How does a small helical protein hold on to a surface where greasy and charged side chains lie side by side? It has to cover the nonpolar groups, and it has to compensate any charged group that it takes away from water. That is the problem posed by our target, an addiction module antidote protein of the HigA family from Brevundimonas.

Here is the target sequence: MPDRPSTWTPATPAELLRGKLEGRDSLTQDQLAQALGVTRYSVNQILNDKRNITAEMALRLERVFGETAEFWMDVQRDVDLHRARHRLGKTLDALPVVKIDSGPPIASLDSLFPKDDAA

And here is our starting design, a minibinder of 64 residues: DRAFEKVKKALRLYKETGNKYYAALAKYYFFRMVEDNADDPEKLREYLEVIMEMVEEVIEKLAQ

Predicted complex (target, then binder):
């Protein structure tokens, strides 16, 4: 991959949530905690980047703000992967690629998963 | 593509409202745009020229 500037980092859930609190109809941390049905401590930890967004929290945020739970989880995923890549650095390059037998064509792989023909 | 359009939308909303949420949202989609197009530097350059112009407009607006 081409080099990236070192200052290109993903936005954090904390940055997005602080923007929501500081918006036109600003919310206090107490008001947000009440709306989310969680403690103020939990909200404070998320806003200070000390606690990740869980799937349960993402669903609560969707209810309160309207962005989908998937959006909040995507934000968290980008941060988690970015930080992990920097933490691991060259360790990843040293890991072996484990070759898995390609096996029969795609139909054999389908037998490993539940049927999902609705889509 | 999709991320590029969302960066532009977030920057317009940030320019119009001054709301830091849209600045953070633009940052999120910008990271996505770069990651999604890492294999096409000519496309990225095109996108970056547009985004940089929009960022300059936001900076001018906020300096008023």
């Amino acid at each position: 991959m081409p080099d990236r500037p070192s200052t290109w980092t993903p936005a954090t859930p904390a940055e997005l949530l602080r923007g929501k609190l500081e918006g036109r109809d600003s919310l206090t941390q107490d008001q947000l905690a009440q709306a989310l049905g969680v403690t103020r401590y939990s909200v404070n930890q998320i806003l200070n980047d000390k606690r990740n967004i869980t799937a349960e929290m993402a669903l609560r945020l969707e209810r309160v703000f309207g962005e989908t739970a998937e959006f909040w989880m995507d934000v968290q995923r980008d941060v988690d992967l970015h930080r992990a890549r920097h933490r691991l650095g060259k360790t990843l390059d040293a890991l072996p690629v484990v070759k898995i037998d390609s096996g029969p064509p795609i139909a054999s792989l389908d037998s490993l998963f539940p049927k999902d023909d609705a889509a | 593509d999709r991320a590029f359009e969302k960066v532009k939308k977030a920057l317009r909303l940030y320019k119009e409202t001054g709301n830091k949420y849209y600045a953070a949202l633009a940052k999120y989609y910008f990271f996505r745009m770069v990651e999604d197009n890492a294999d096409d530097p000519e496309k990225l350059r095109e996108y970056l020229e547009v985004i940089m112009e929009m960022v300059e407009e936001v900076i001018e607006k906020l300096a008023q």

Every structure and every verdict on binding here comes from computation, and none has been checked by experiment.

The binder initially meets the target through its second helix. One end lies against the target's Leu16 and Phe71, and the other reaches Trp8, in a loop near the target's N-terminus. A script chooses the mutations, always applying them to the best design so far.

We begin with Lys27Glu and Phe30Asp, and the variant is predicted to bind far worse. The binder's Lys27 normally rests against the target's Ala11 and forms a salt bridge with Glu15, while Phe30 lies against the target's Trp8. With both made acidic, no reliable binding arrangement emerges. Charge repulsion and lost aromatic contact are both plausible causes.

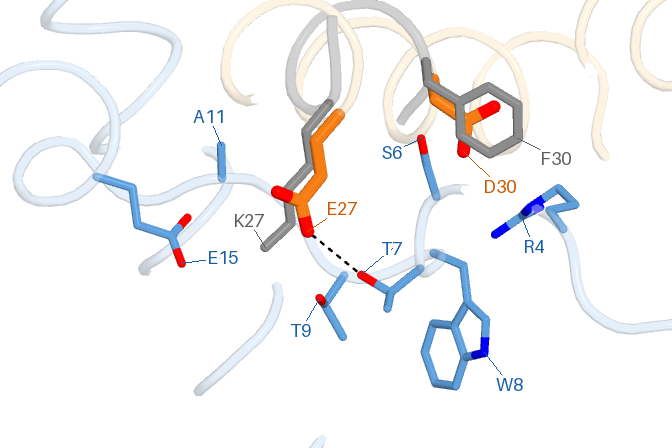
Lys27Glu and Phe30Asp near the target's Trp8, Ala11 and Glu15, with old side chains gray, new ones orange and target residues blue. Throughout, dashed lines are the polar contacts of just the one model drawn; the description keeps to bonds found in a majority of the models.

With Tyr21Lys, computed binding goes down sharply. The tyrosine lies across the target's Leu16, Gly19 and Lys20 and hydrogen-bonds to Glu67. A lysine might in principle pair with that glutamate, yet the complex becomes uncertain, which suggests that charge cannot replace the broad ring.

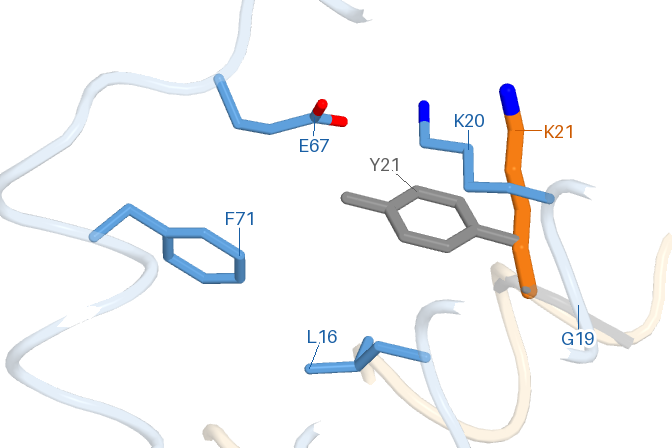
Tyr21Lys, overlaid on the earlier pose, with the target's Leu16, Gly19, Lys20 and Glu67.

Next come Lys27Glu and Tyr29Glu, and predicted binding is far worse. The binder's Tyr29 only grazes the target's Phe71, so suspicion falls on the reversed charge facing Glu15. But the binder has no dependable placement, and we cannot separate the two effects.

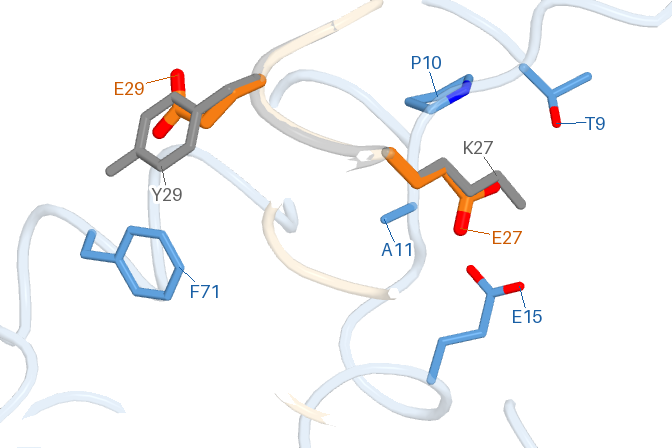
Lys27Glu and Tyr29Glu, overlaid on the earlier pose, with the target's Ala11, Glu15 and Phe71.

Ala24Asn with Tyr29Phe sends computed binding steeply down, leaving the fit unresolved. The binder's Ala24 sits against the target's Glu15 and Leu16, where a larger, polar group may not fit. The other mutation merely removes a hydroxyl at the edge of the interface.

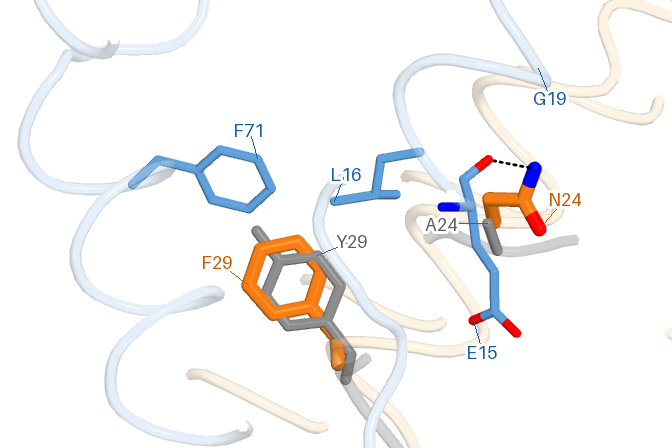
Ala24Asn and Tyr29Phe near the target's Glu15, Leu16 and Phe71.

Lys27Ala on its own is predicted to bind much worse, with no settled position on the target. Alanine brings no repulsion, but it can neither reach the target's Glu15 nor cover Ala11 as lysine does. The lysine itself therefore seems to contribute.

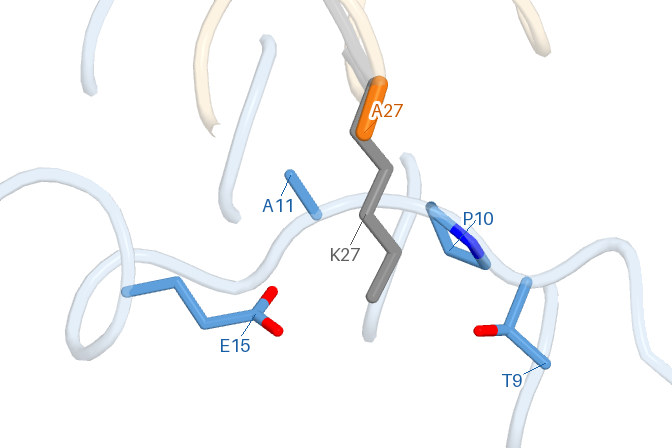
Lys27Ala, overlaid on the earlier pose, with the target's Ala11 and Glu15.

For Ala24Asn alone, computed binding also goes a long way down, and the docking is again uncertain. This mutation is thus enough to account for the loss seen alongside Tyr29Phe. The space against the target's Glu15 and Leu16 appears suited to a methyl group.

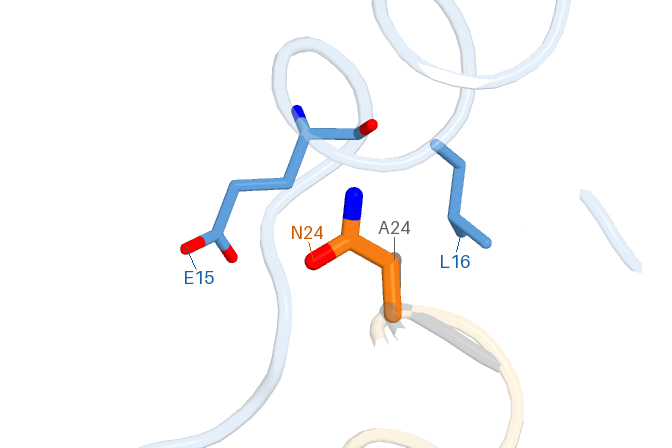
Ala24Asn, overlaid on the earlier pose, with the target's Glu15 and Leu16.

Asp39Met leaves predicted binding about the same. Neither side chain keeps a steady contact with the target from this binder loop, so trading a charge for a nonpolar group has little to act on. We keep the aspartate.

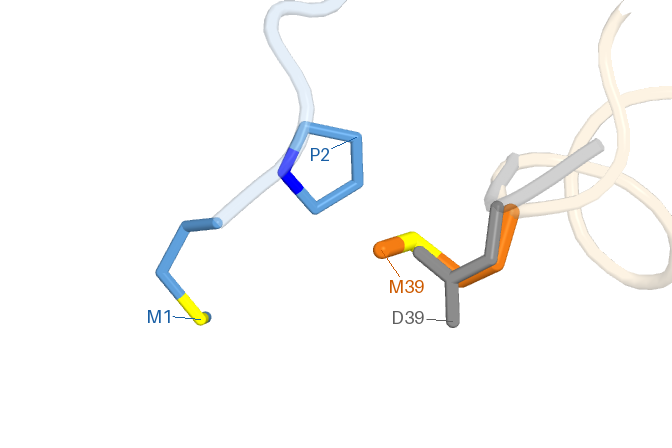
Asp39Met with the target's Met1 and Pro2.

Next door, Ala38Phe gives essentially unchanged computed binding. The alanine has no lasting contact, whereas the ring reaches the target's Met1. A chain terminus is often mobile, which may be why touching it earns so little. The starting sequence remains the best design so far.

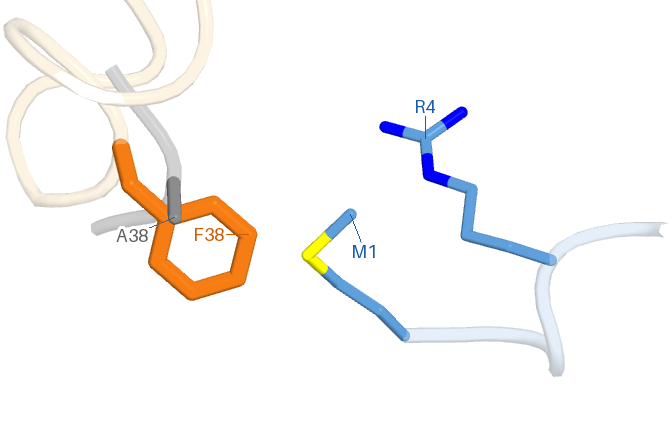
Ala38Phe with the target's Met1 and Arg4.

Now take Tyr21Gln with Phe31Val, a variant predicted to bind far worse. It gives up the ring over the target's Leu16, as well as the one against Thr9, Pro10 and Asp78, and finds no convincing fit. Glutamine can hydrogen-bond and valine is nonpolar, but neither offers a flat aromatic face.

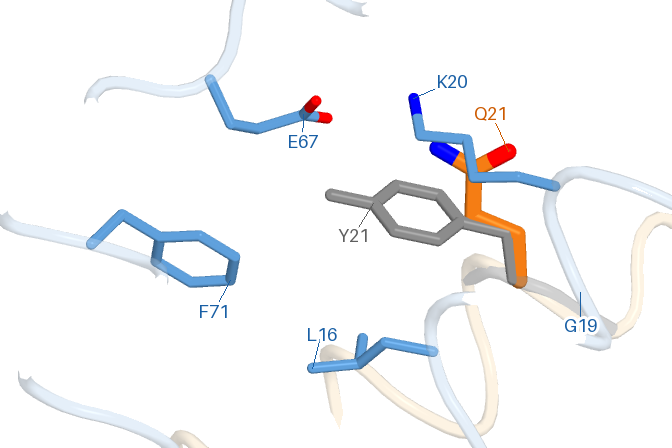
Tyr21Gln, overlaid on the earlier pose, with the target's Leu16, Gly19, Lys20 and Glu67.

When Ala24Tyr joins Lys27Arg, computed binding goes down heavily and the arrangement cannot be trusted. Arginine keeps the positive charge facing the target's Glu15, so crowding by tyrosine against Glu15 and Leu16 is the likelier cause. We do not see arginine by itself, however.

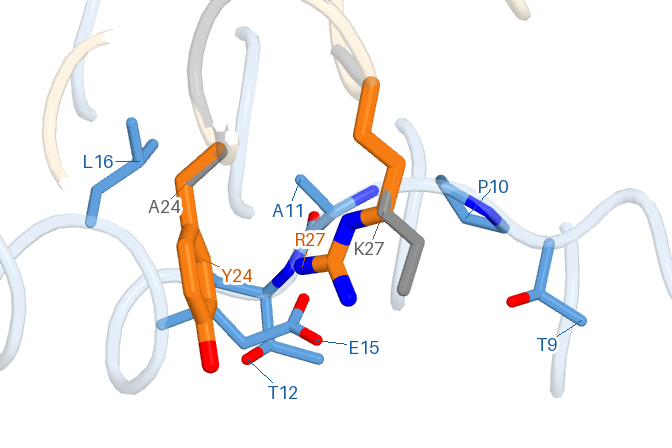
Ala24Tyr and Lys27Arg, overlaid on the earlier pose, with the target's Ala11, Glu15 and Leu16.

The pair Tyr21Ile and Phe31Leu is predicted to bind much worse, again without a clear docking. Both replacements are hydrophobic, but isoleucine cannot hydrogen-bond to the target's Glu67, and leucine presents a different shape to Pro10. Greasiness alone apparently does not suffice for at least one of these positions.

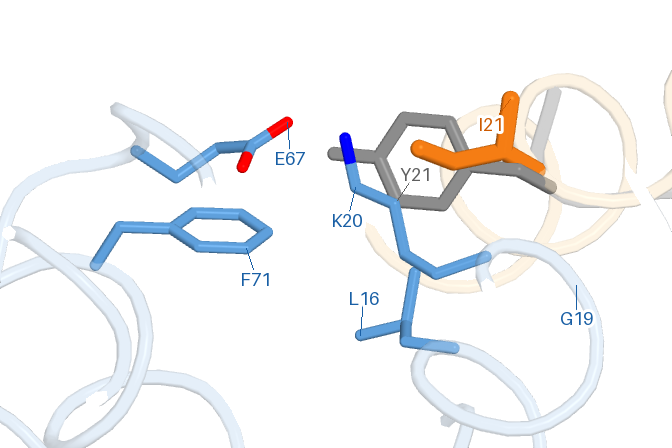
Tyr21Ile, overlaid on the earlier pose, with the target's Leu16, Lys20 and Glu67.

With Phe4Met and Met52Arg, computed binding goes up substantially. Position 4, in the binder's first helix, has no steady target contact before or after. Met52, in the third helix, has none either, but Arg52 lies against the target's Trp8, where its flat, charged tip could suit the indole ring. The binder's Leu48 now touches Trp8 too, Glu56 hydrogen-bonds to it, and Pro41 reaches the target's Met1. Meanwhile the binder's Lys20 loses its salt bridge to the target's Glu22.

Bringing the third helix onto the tryptophan plausibly explains the gain, although neither mutation is tested alone. We carry both forward in the new best design so far.

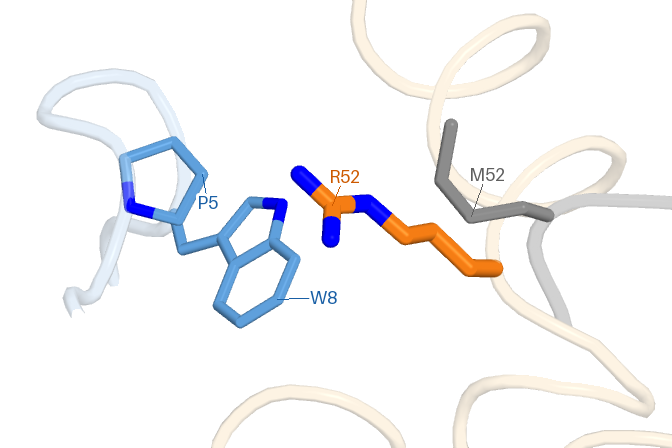
Met52Arg, with the old binder overlaid on the new pose, beside the target's Pro5 and Trp8.

On that background, Ala24Arg with Tyr28Phe is predicted to bind far worse, and its placement is unclear. Arginine could complement the target's Glu15, but it probably lacks room, like the other large residues tried here. Tyr28 lies against the target's Phe71, Asp74 and Val75, and the cost of losing its hydroxyl remains unknown.

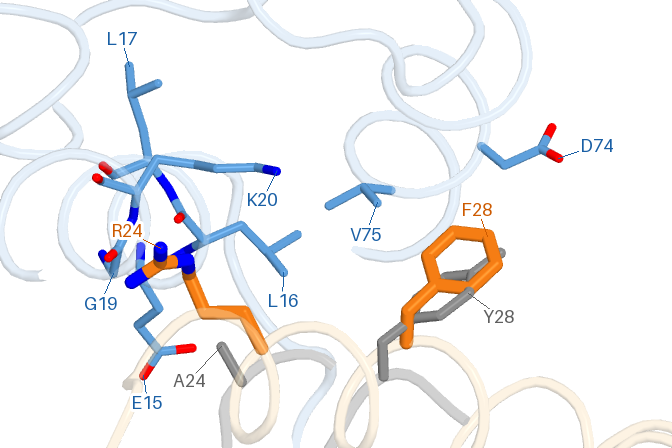
Ala24Arg and Tyr28Phe, overlaid on the earlier pose, with the target's Glu15, Leu16, Asp74 and Val75.

Lys27Tyr takes computed binding sharply down, with no well-defined complex. A ring might cover the target's Ala11, but it cannot form the salt bridge to Glu15. Since alanine also fares badly, we can infer that this spot favors a slender side chain with a positive tip.

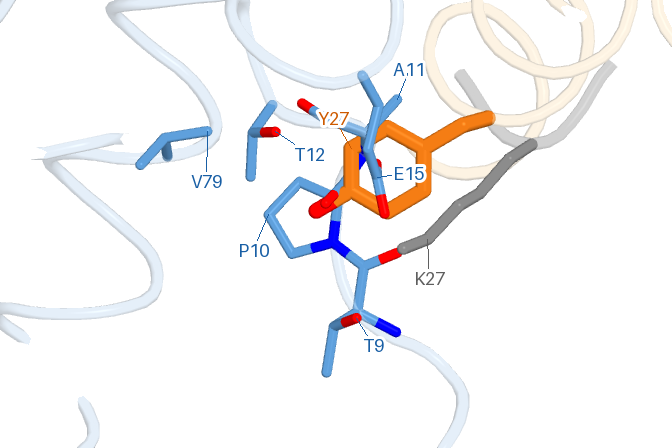
Lys27Tyr, overlaid on the earlier pose, with the target's Ala11 and Glu15.

Combine Phe30Tyr with Phe31Leu, and the variant is predicted to bind much worse. Here the binder shifts on the target. Tyr30 keeps Trp8 and adds Pro5, while Leu31 keeps Asp78 but lets go of Thr9 and Pro10. Elsewhere, the binder's Ala24 leaves Glu15, and its Val34 leaves Arg4 and Trp8.

New contacts do form: the binder's Lys27 touches Trp8, its Asn19 hydrogen-bonds to the backbone of Gly19, and its Tyr28 to Asp74. They evidently do not make up for the original seating, though either mutation could be behind the shift.

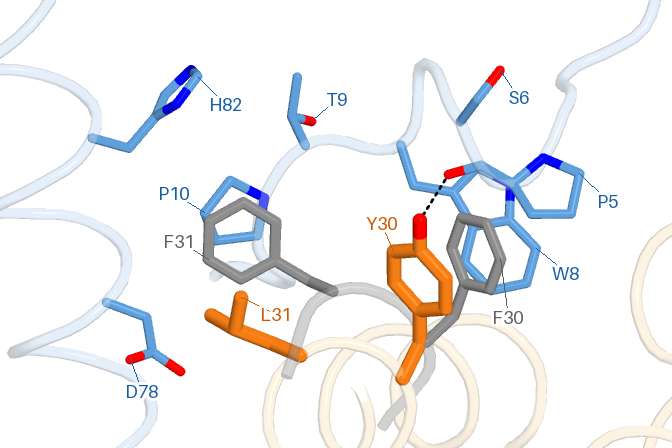
Phe30Tyr and Phe31Leu with the target's Pro5, Trp8, Thr9, Pro10 and Asp78.

Under Phe31Asn, computed binding goes down steeply, and no credible complex remains. Aromatic rings stack well against proline, and a short amide probably cannot span the gap between the target's Pro10 and Asp78.

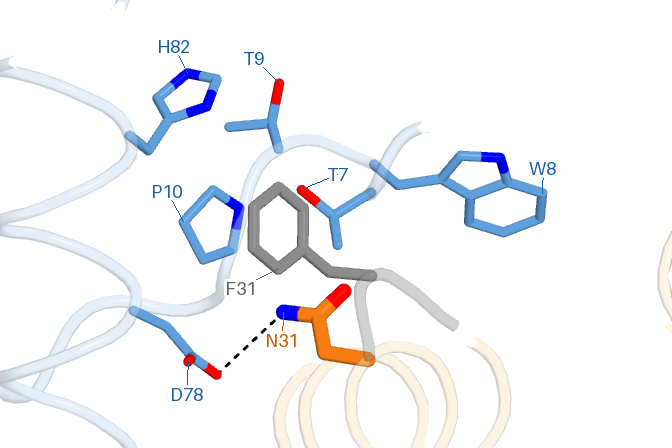
Phe31Asn with the target's Thr9, Pro10 and Asp78.

Phe31Tyr is predicted to bind better. The ring keeps its contacts with the target's Thr9, Pro10 and Asp78, while the binder's Val34 loses touch with Arg4 and its Pro41 with Met1. A hydroxyl may suit these partly polar surroundings, but no new hydrogen bond appears, so the contacts do not explain the gain. We keep the mutation.

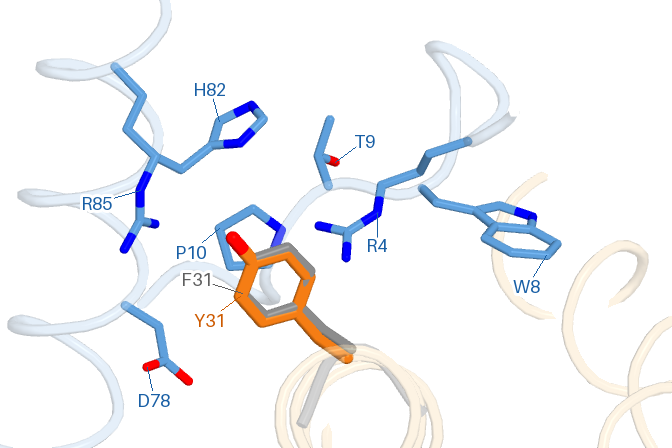
Phe31Tyr with the target's Thr9, Pro10, Asp78 and His82.

This variant is the best overall. It carries Phe4Met, Phe31Tyr and Met52Arg, has a confidently modelled interface, and is predicted to bind far better than the starting design.

Its sequence is: DRAMEKVKKALRLYKETGNKYYAALAKYYFYRMVEDNADDPEKLREYLEVIREMVEEVIEKLAQ

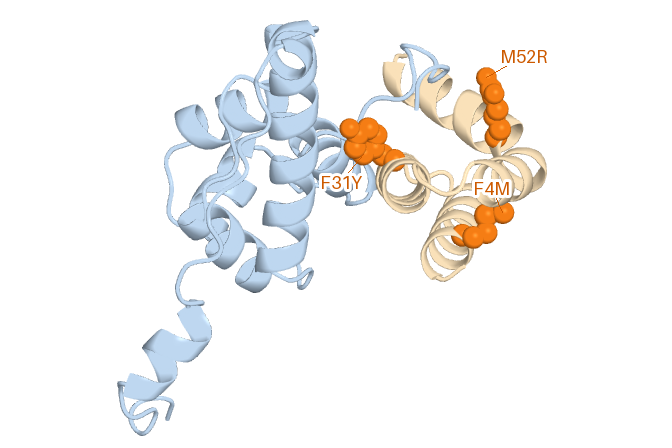
The final complex, with the target pale blue, the binder pale orange and side chains that differ from the start as orange spheres.

So what does this target want? Along the binder's second helix, the predictions favor tyrosine at 21, covering the target's Leu16 and reaching Glu67, and a small alanine at 24. They favor lysine at 27, facing Glu15, and an aromatic ring at 31 against Pro10, preferably tyrosine. The binder's Leu25 and Tyr28 cover Phe71, and its Arg32 and Glu35 pair with Asp78 and Arg4, although their individual worth is untested.

The predictions also favor surrounding the target's Trp8, with Phe30 and Val34 from the second helix and Leu48, Arg52 and Glu56 from the third. They offer little reward for the hydrophobic residues tried at loop positions 38 and 39. And they argue against enlarging position 24, removing the positive charge at 27, or giving up the rings at 21 and 31.